# Fitting a nanobody to Thiobacillus superoxide dismutase

A surface that mixes hydrocarbon with charge sets a binder two tasks. It must cover the nonpolar side chains, and it must offer partners to any charged groups that it takes out of water. Our site on superoxide dismutase from Thiobacillus is such a surface, with leucines and prolines lying among arginines and aspartates across helices and loops.

Target sequence: MNALKMAWTAPPTRQTMETGMSAGECGICTSTIEAMRFPYELPPLPYGPDALRPLISGNTIRFHHREHHQRYIDGLNRGIDDTEFGAMPLRAVIRATAGKPETAVIFNNAAQAWNHAFYWDSLTPQGGGLPPPALRKMIDASFGSVDACLRQLAHAAIAQFGTGWVWLARDDKKIRVVRTCGADNPLTRELTPLLAIDLWEHAYYLDYQNRLEDHVSGVIGRLVNWDFAAKNLV

Starting nanobody: EVQLVESGGGLVQPGGSLRLSCAASDYTFSKLIMGWYRQAPGKGREFVAAILSSGITLYADSVKGRFTISRDNSKNTVYLQMNSLRAEDTAVYYCAASRFLLFLYDYWGQGTQVTVSS

The two are predicted to dock like this:
Amino acid sequence: MNALKMAWTAPPTRQTMETGMSAGECGICTSTIEAMRFPYELPPLPYGPDALRPLISGNTIRFHHREHHQRYIDGLNRGIDDTEFGAMPLRAVIRATAGKPETAVIFNNAAQAWNHAFYWDSLTPQGGGLPPPALRKMIDASFGSVDACLRQLAHAAIAQFGTGWVWLARDDKKIRVVRTCGADNPLTRELTPLLAIDLWEHAYYLDYQNRLEDHVSGVIGRLVNWDFAAKNLV
Amino acid sequence: EVQLVESGGGLVQPGGSLRLSCAASDYTFSKLIMGWYRQAPGKGREFVAAILSSGITLYADSVKGRFTISRDNSKNTVYLQMNSLRAEDTAVYYCAASRFLLFLYDYWGQGTQVTVSS
């Protein structure tokens, strides 16, 4: 039995029915930003800004959320005000604007607004450990083991050239590690995102400077929200 | 390849202290994530403590406040200071290292026995 399994005998996670709907009934278990339309507001963090210490400092979380994420929200609102995009779901805005020079500013802000909301949900204070059984089965089938999946995710993240994101994403019946540049995300590739790790320097520089590997290691090892990833399997 | 050699184990009375050392053969040691694990007879290997290259430390709940992990990059060595030892701390203690991932260690030492008994 490897040390990962032993190290993370995490407490059982109880999912409360706070919304009164299950993922199966709505077809998709989505973040708060998924239900928004113009004008967008900055979604609240799912935890307090100090909750991810010591691996991500409260100062990093406050700056990342209140400044960087907010700036993308503001840019999104400016870009879609008085356009047909204002009445569309955010995922539809992202898909409709992707790859088009004339809407590149809208795309970048819409995608980054979505990416960051997804990122906050991809993290949890008591994270890491083993995925729930249904997700673990797919990971085993796709990578051979949870350990192999995590090593590929880390390797892909550390190998990223420039700004961007690394993801676990569902491609039909299997799970893949996906890298995206800049603001891009798996929605533009018709993949189902499961987890995101932010590789932009604003995500880690206050804590780790040029040591991206420390950021990636801490997130994967202790902060990954597997329950969120499993909900995204729909 | 990283080679890890633990030392400092032994027999100690309950309430006593012991300091374990783990020497690494790799002079990129300052970039390694280092950890301590333990295995009691008939049980699986369990996490004790970790220290990132940044110096951030993590501890199992069972040892918080009693054990301290530290590193000396000039000696390529990680330490585990164990205070207020209990019979439940009896185990083989293993040093572990990773280049990339907290809790996914590629390199392991052979272990050193710690026995807490009166």

All structures and outcomes here come from a model's predictions and scoring, with nothing measured in an assay. Numbering runs sequentially along each chain and follows no antibody scheme.

At the start, the binder's CDR2 loop meets target Pro54, Tyr208 and Asp214. Its largely hydrophobic CDR3 lies against the helices bearing target Leu150 and Ile220, and binder Asp106 forms a salt bridge with target Arg151. Every swap is made in the binder, and each mutant is compared with the template, meaning the best design so far.

## Ile56Phe

Ile56Phe in CDR2 gives a far lower predicted affinity. Isoleucine rests against target Pro54 and Tyr208, whereas the mutant cannot be placed on the target with confidence. The rigid ring may need more room than this spot offers.

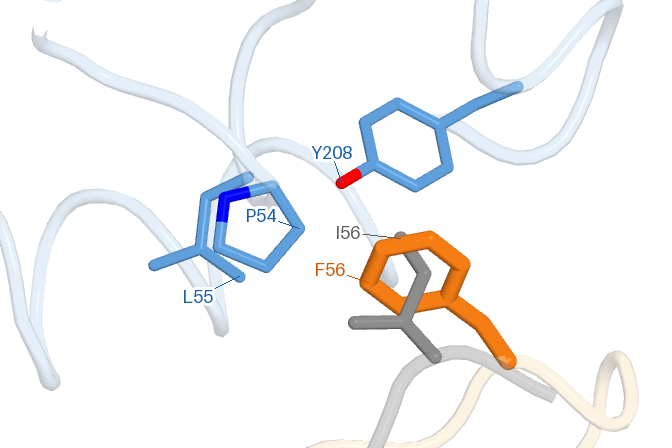
Ile56Phe, with the old side chain in gray, the new one in orange, and target Pro54, Leu55 and Tyr208 in blue. The close-ups each come from a single predicted structure, whose polar contacts are dashed; a bond that most other predictions lack is treated as absent in the text.

## Ser54Asn

The CDR2 mutant Ser54Asn scores about level with the template and is not kept. Although the pose shifts, asparagine lies against target Tyr208 as serine does. Its longer amide side chain seems to fit without finding a new partner.

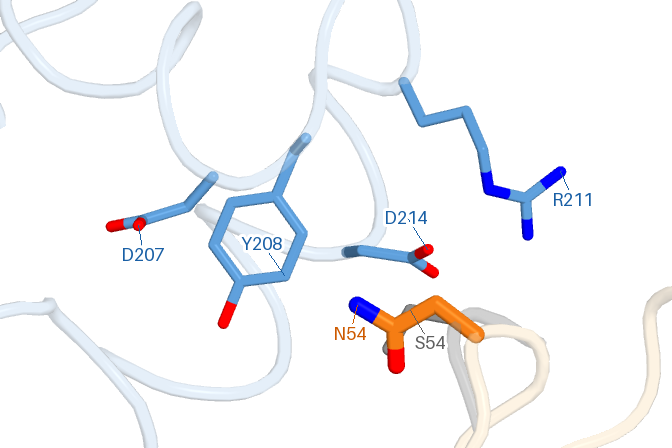
Ser54Asn beside target Asp207, Tyr208, Arg211 and Asp214.

## Leu101Gly

Leu101Gly in CDR3 leaves predicted affinity essentially unchanged, so the template stays. Leucine contacts target Leu150, Arg151, Ala154 and Ile220, while glycine only grazes Ser217 and Ile220. Losing so much nonpolar contact would usually be costly. A new backbone hydrogen bond between binder Leu104 and target Arg151 may compensate.

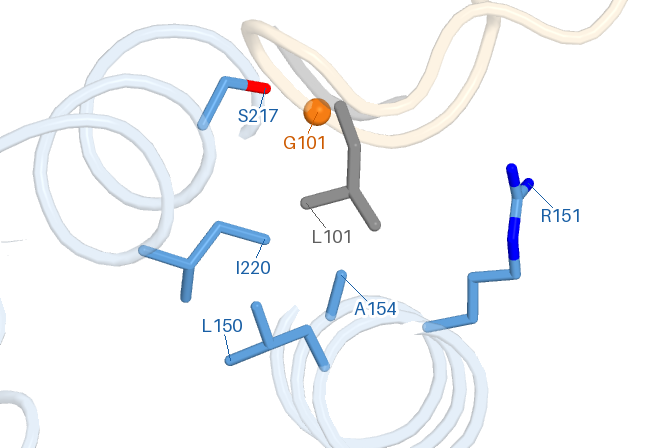
Leu101Gly among target Leu150, Arg151, Ala154, Ser217 and Ile220.

## Leu58Trp

With Leu58Trp in CDR2, the nanobody is expected to be a much weaker binder. Leucine sits against target Pro54, and no reliable complex emerges with tryptophan. Crowding by the large indole is a plausible cause, though there are no dependable new contacts to examine.

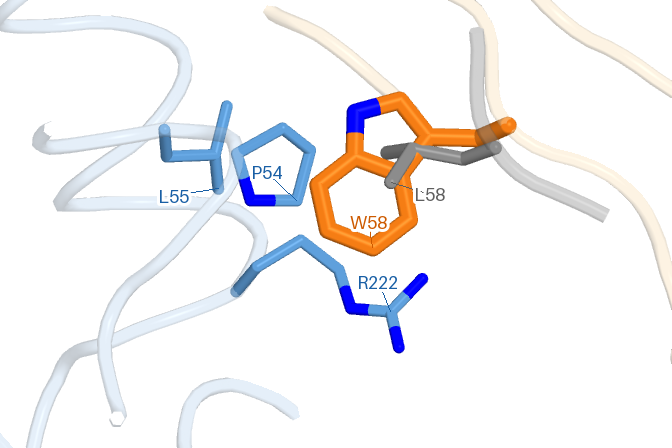
Leu58Trp near target Pro54, Leu55 and Arg222.

## Ser54Thr

Ser54Thr in CDR2 is expected to enhance affinity greatly, and this mutant becomes the template. Threonine keeps serine's contact with target Tyr208, reaches Arg211 and Asp214, and makes both side-chain and backbone hydrogen bonds to Asp214. Next door, binder Ser53 gains a hydrogen bond to Arg211 and a backbone one to Asp214, while binder Phe100 loses its backbone bond to target Ser217.

Threonine retains the hydroxyl that asparagine lacks and adds a methyl group. That branch probably fills space and helps orient the hydroxyl toward the carboxylate.

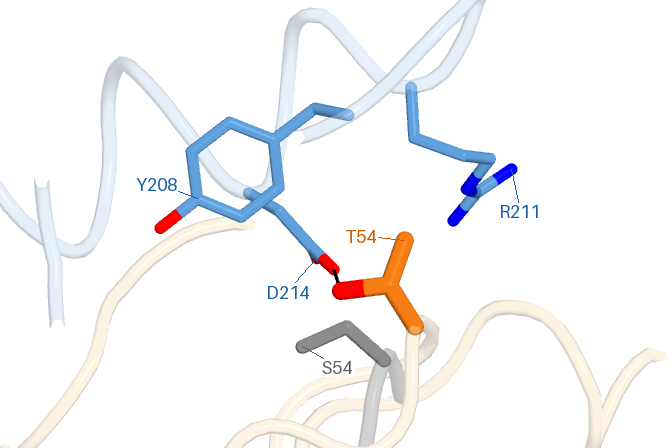
Ser54Thr with target Tyr208, Arg211 and Asp214.

## Leu52Phe

Leu52Phe in CDR2 scores far below the new template. Leucine touches target Tyr208 and Asp214; phenylalanine keeps Asp214 but trades Tyr208 for Leu55 and Gly218. Binder Phe100 also regains its backbone bond to target Ser217. The ring may disturb the neighbouring polar network by more than these additions repay.

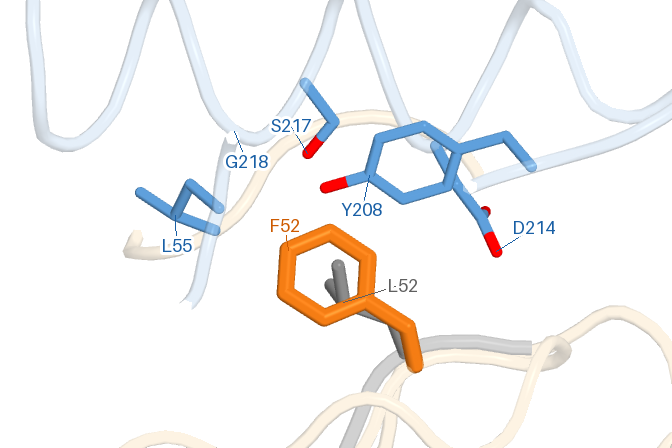
Leu52Phe amid target Leu55, Tyr208, Asp214, Ser217 and Gly218.

## Lys31Ser

Predicted affinity is lower for Lys31Ser in CDR1. Lysine lies along target Arg211 and makes a backbone hydrogen bond to it, whereas serine holds no consistent contact. Lysine carries a hydrocarbon stem as well as a charge, and serine is probably too short to replace it.

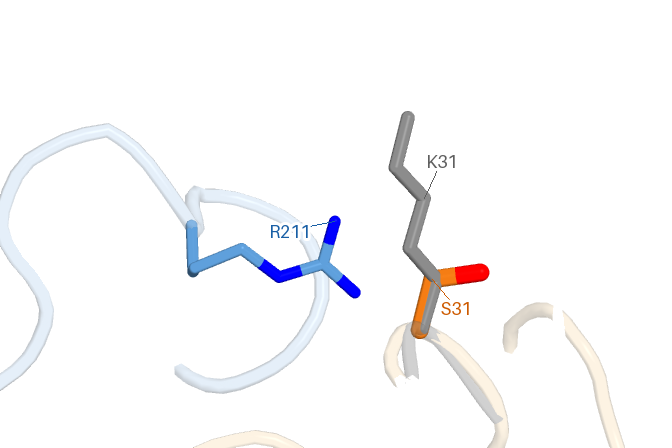
Lys31Ser and target Arg211, with the old binder superimposed on the new pose.

## Phe100Val

By the score, Phe100Val in CDR3 is neither superior nor inferior, and it is not adopted. Phenylalanine leans on target Ile158, while valine only brushes Ala154, Ile158, Glu213 and Ser217. The pose shifts, and the binder's framework gains contacts: Tyr37 touches target Thr9 and hydrogen-bonds to its backbone, and Phe47 meets target Pro11. These gains may offset the missing ring.

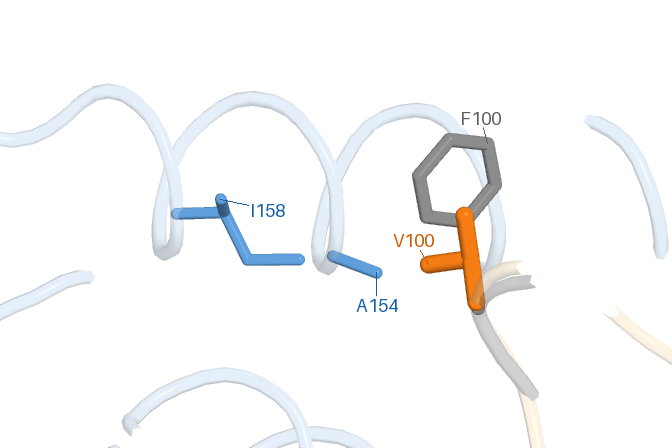
Phe100Val near target Ala154 and Ile158, with the old binder laid onto the new pose.

## Leu102Ile

Leu102Ile in CDR3 is expected to reduce affinity sharply. Both isomers touch target Ser217, and isoleucine also shows a backbone hydrogen bond to it. Further backbone bonds appear from binder Phe100 to target Ser217 and from binder Leu104 to target Arg151. These contacts do not explain the drop, a reminder that extra hydrogen bonds need not improve a prediction.

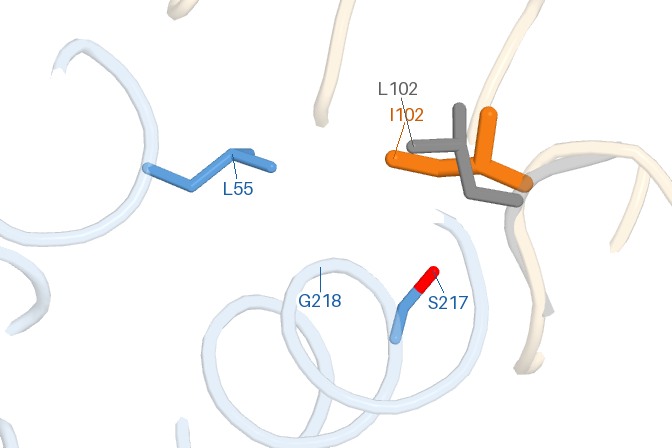
Leu102Ile beside target Leu55, Ser217 and Gly218.

## Ser53Trp

The Ser53Trp mutant, in CDR2, is far inferior by the score. Serine hydrogen-bonds to target Arg211 and Asp214, but with tryptophan the model finds no trustworthy arrangement. The swap removes a hydroxyl and puts a bulky ring beside charged groups, and either change could be responsible.

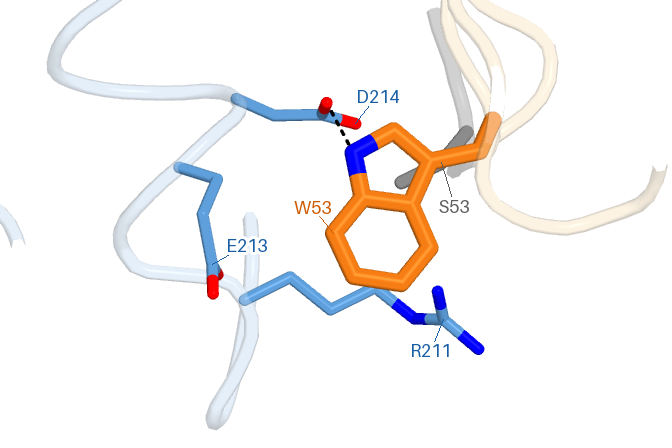
Ser53Trp with target Arg211, Glu213 and Asp214.

## Phe100Leu

Phe100Leu in CDR3 scores above the template and is carried forward with Ser54Thr. Where phenylalanine contacts target Ile158, leucine settles against Arg151, Ala154 and His155. It may follow this helical surface better than a flat ring does, while offering reach that valine lacks.

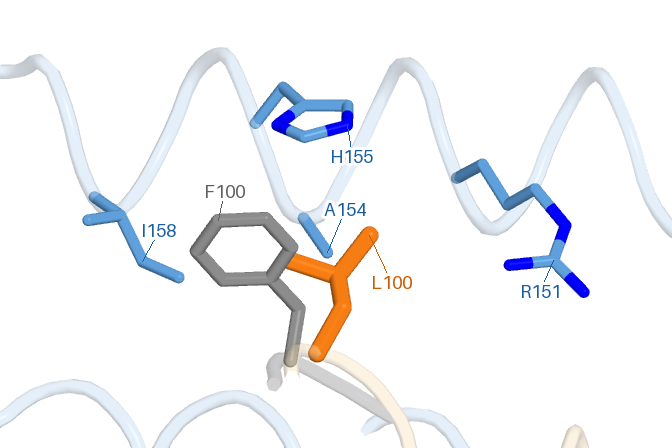
Phe100Leu alongside target Arg151, Ala154, His155 and Ile158.

## Ile56Val

Predicted affinity is higher with Ile56Val in CDR2, so this swap joins the template. Valine is one carbon smaller than isoleucine yet keeps the same partners, target Pro54 and Tyr208. The pose shifts, and binder framework Trp108 gains contact with target Leu4. A smaller side chain may let the nanobody seat more comfortably, which also fits the poor result for phenylalanine here.

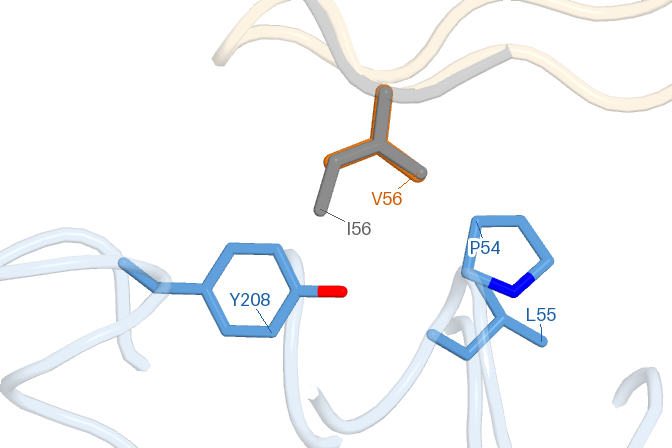
Ile56Val by target Pro54, Leu55 and Tyr208, with the old binder overlaid on the new pose.

## Lys31Leu

Lys31Leu in CDR1 makes little difference to predicted affinity, and lysine stays. Lysine has packing and a backbone hydrogen bond with target Arg211, but it also brings two positive charges close together. Leucine only skims Arg211, and binder Arg45 loses contact with target Met6. Relief of repulsion may balance these losses. Serine also removes the charge, so leucine's greater bulk may be why it fares better.

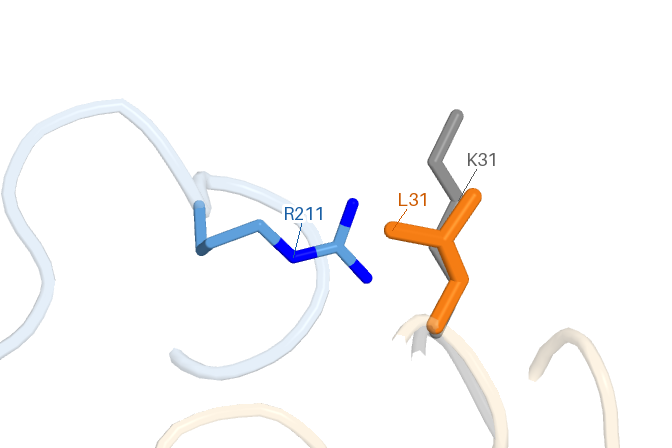
Lys31Leu next to target Arg211.

## Leu102Gln

The CDR3 mutant Leu102Gln is expected to be a far weaker binder. In the current template, leucine makes a backbone hydrogen bond to target Ser217; with glutamine, the binder's placement becomes uncertain. Since nonpolar isoleucine also scores poorly, leucine's particular shape may support the loop's conformation.

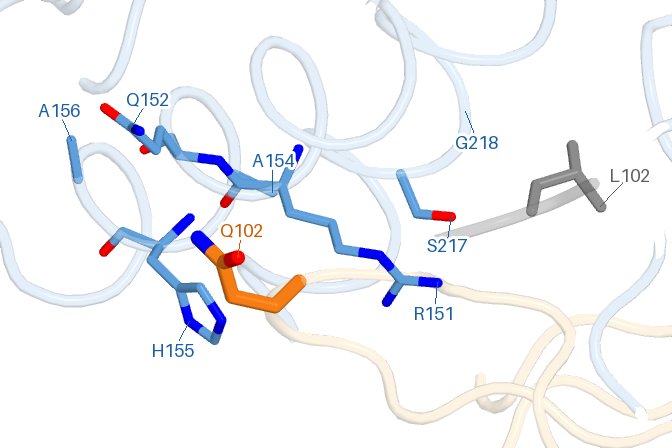
Leu102Gln laid onto the earlier design's pose, with target residues including Arg151, Ala154, His155, Ser217 and Gly218.

## Ser54Thr, Ile56Val and Phe100Leu together

The best design overall carries these three swaps. Its predicted affinity is far higher than that of the starting nanobody, and its interface is modelled with confidence.

Final nanobody: EVQLVESGGGLVQPGGSLRLSCAASDYTFSKLIMGWYRQAPGKGREFVAAILSTGVTLYADSVKGRFTISRDNSKNTVYLQMNSLRAEDTAVYYCAASRLLLFLYDYWGQGTQVTVSS

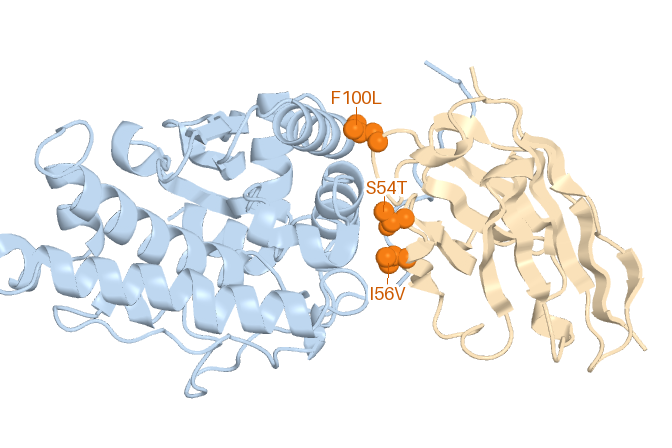
The whole final complex, with the target pale blue, the binder pale orange, and the side chains changed by Ser54Thr, Ile56Val and Phe100Leu as orange spheres.

## What this target wants from a binder

The predictions favor small hydroxyl side chains facing target Arg211 and Asp214, supplied by binder Ser53 and Thr54. Around them, they favor modest aliphatic residues: binder Leu52 against target Asp214, and binder Val56 and Leu58 over target Pro54. At binder position 31, lysine and leucine score similarly, while serine falls short.

In CDR3, the preferred residue at position 100 is leucine, lying against target Arg151, Ala154 and His155. Leucine is also preferred at 102, beside target Ser217. Binder Leu101 makes broad contact, yet glycine there scores about as well in the starting design. Binder Phe103, Leu104, the Asp106 salt bridge and framework contacts with the target's N-terminal loop complete the modelled interface, though no swap tests them.

The predictions argue against aromatic bulk at binder positions 52, 53, 56 and 58, and against replacing Leu102, even with its isomer. They reward small adjustments of shape that keep polar groups paired and nonpolar surfaces closely fitted.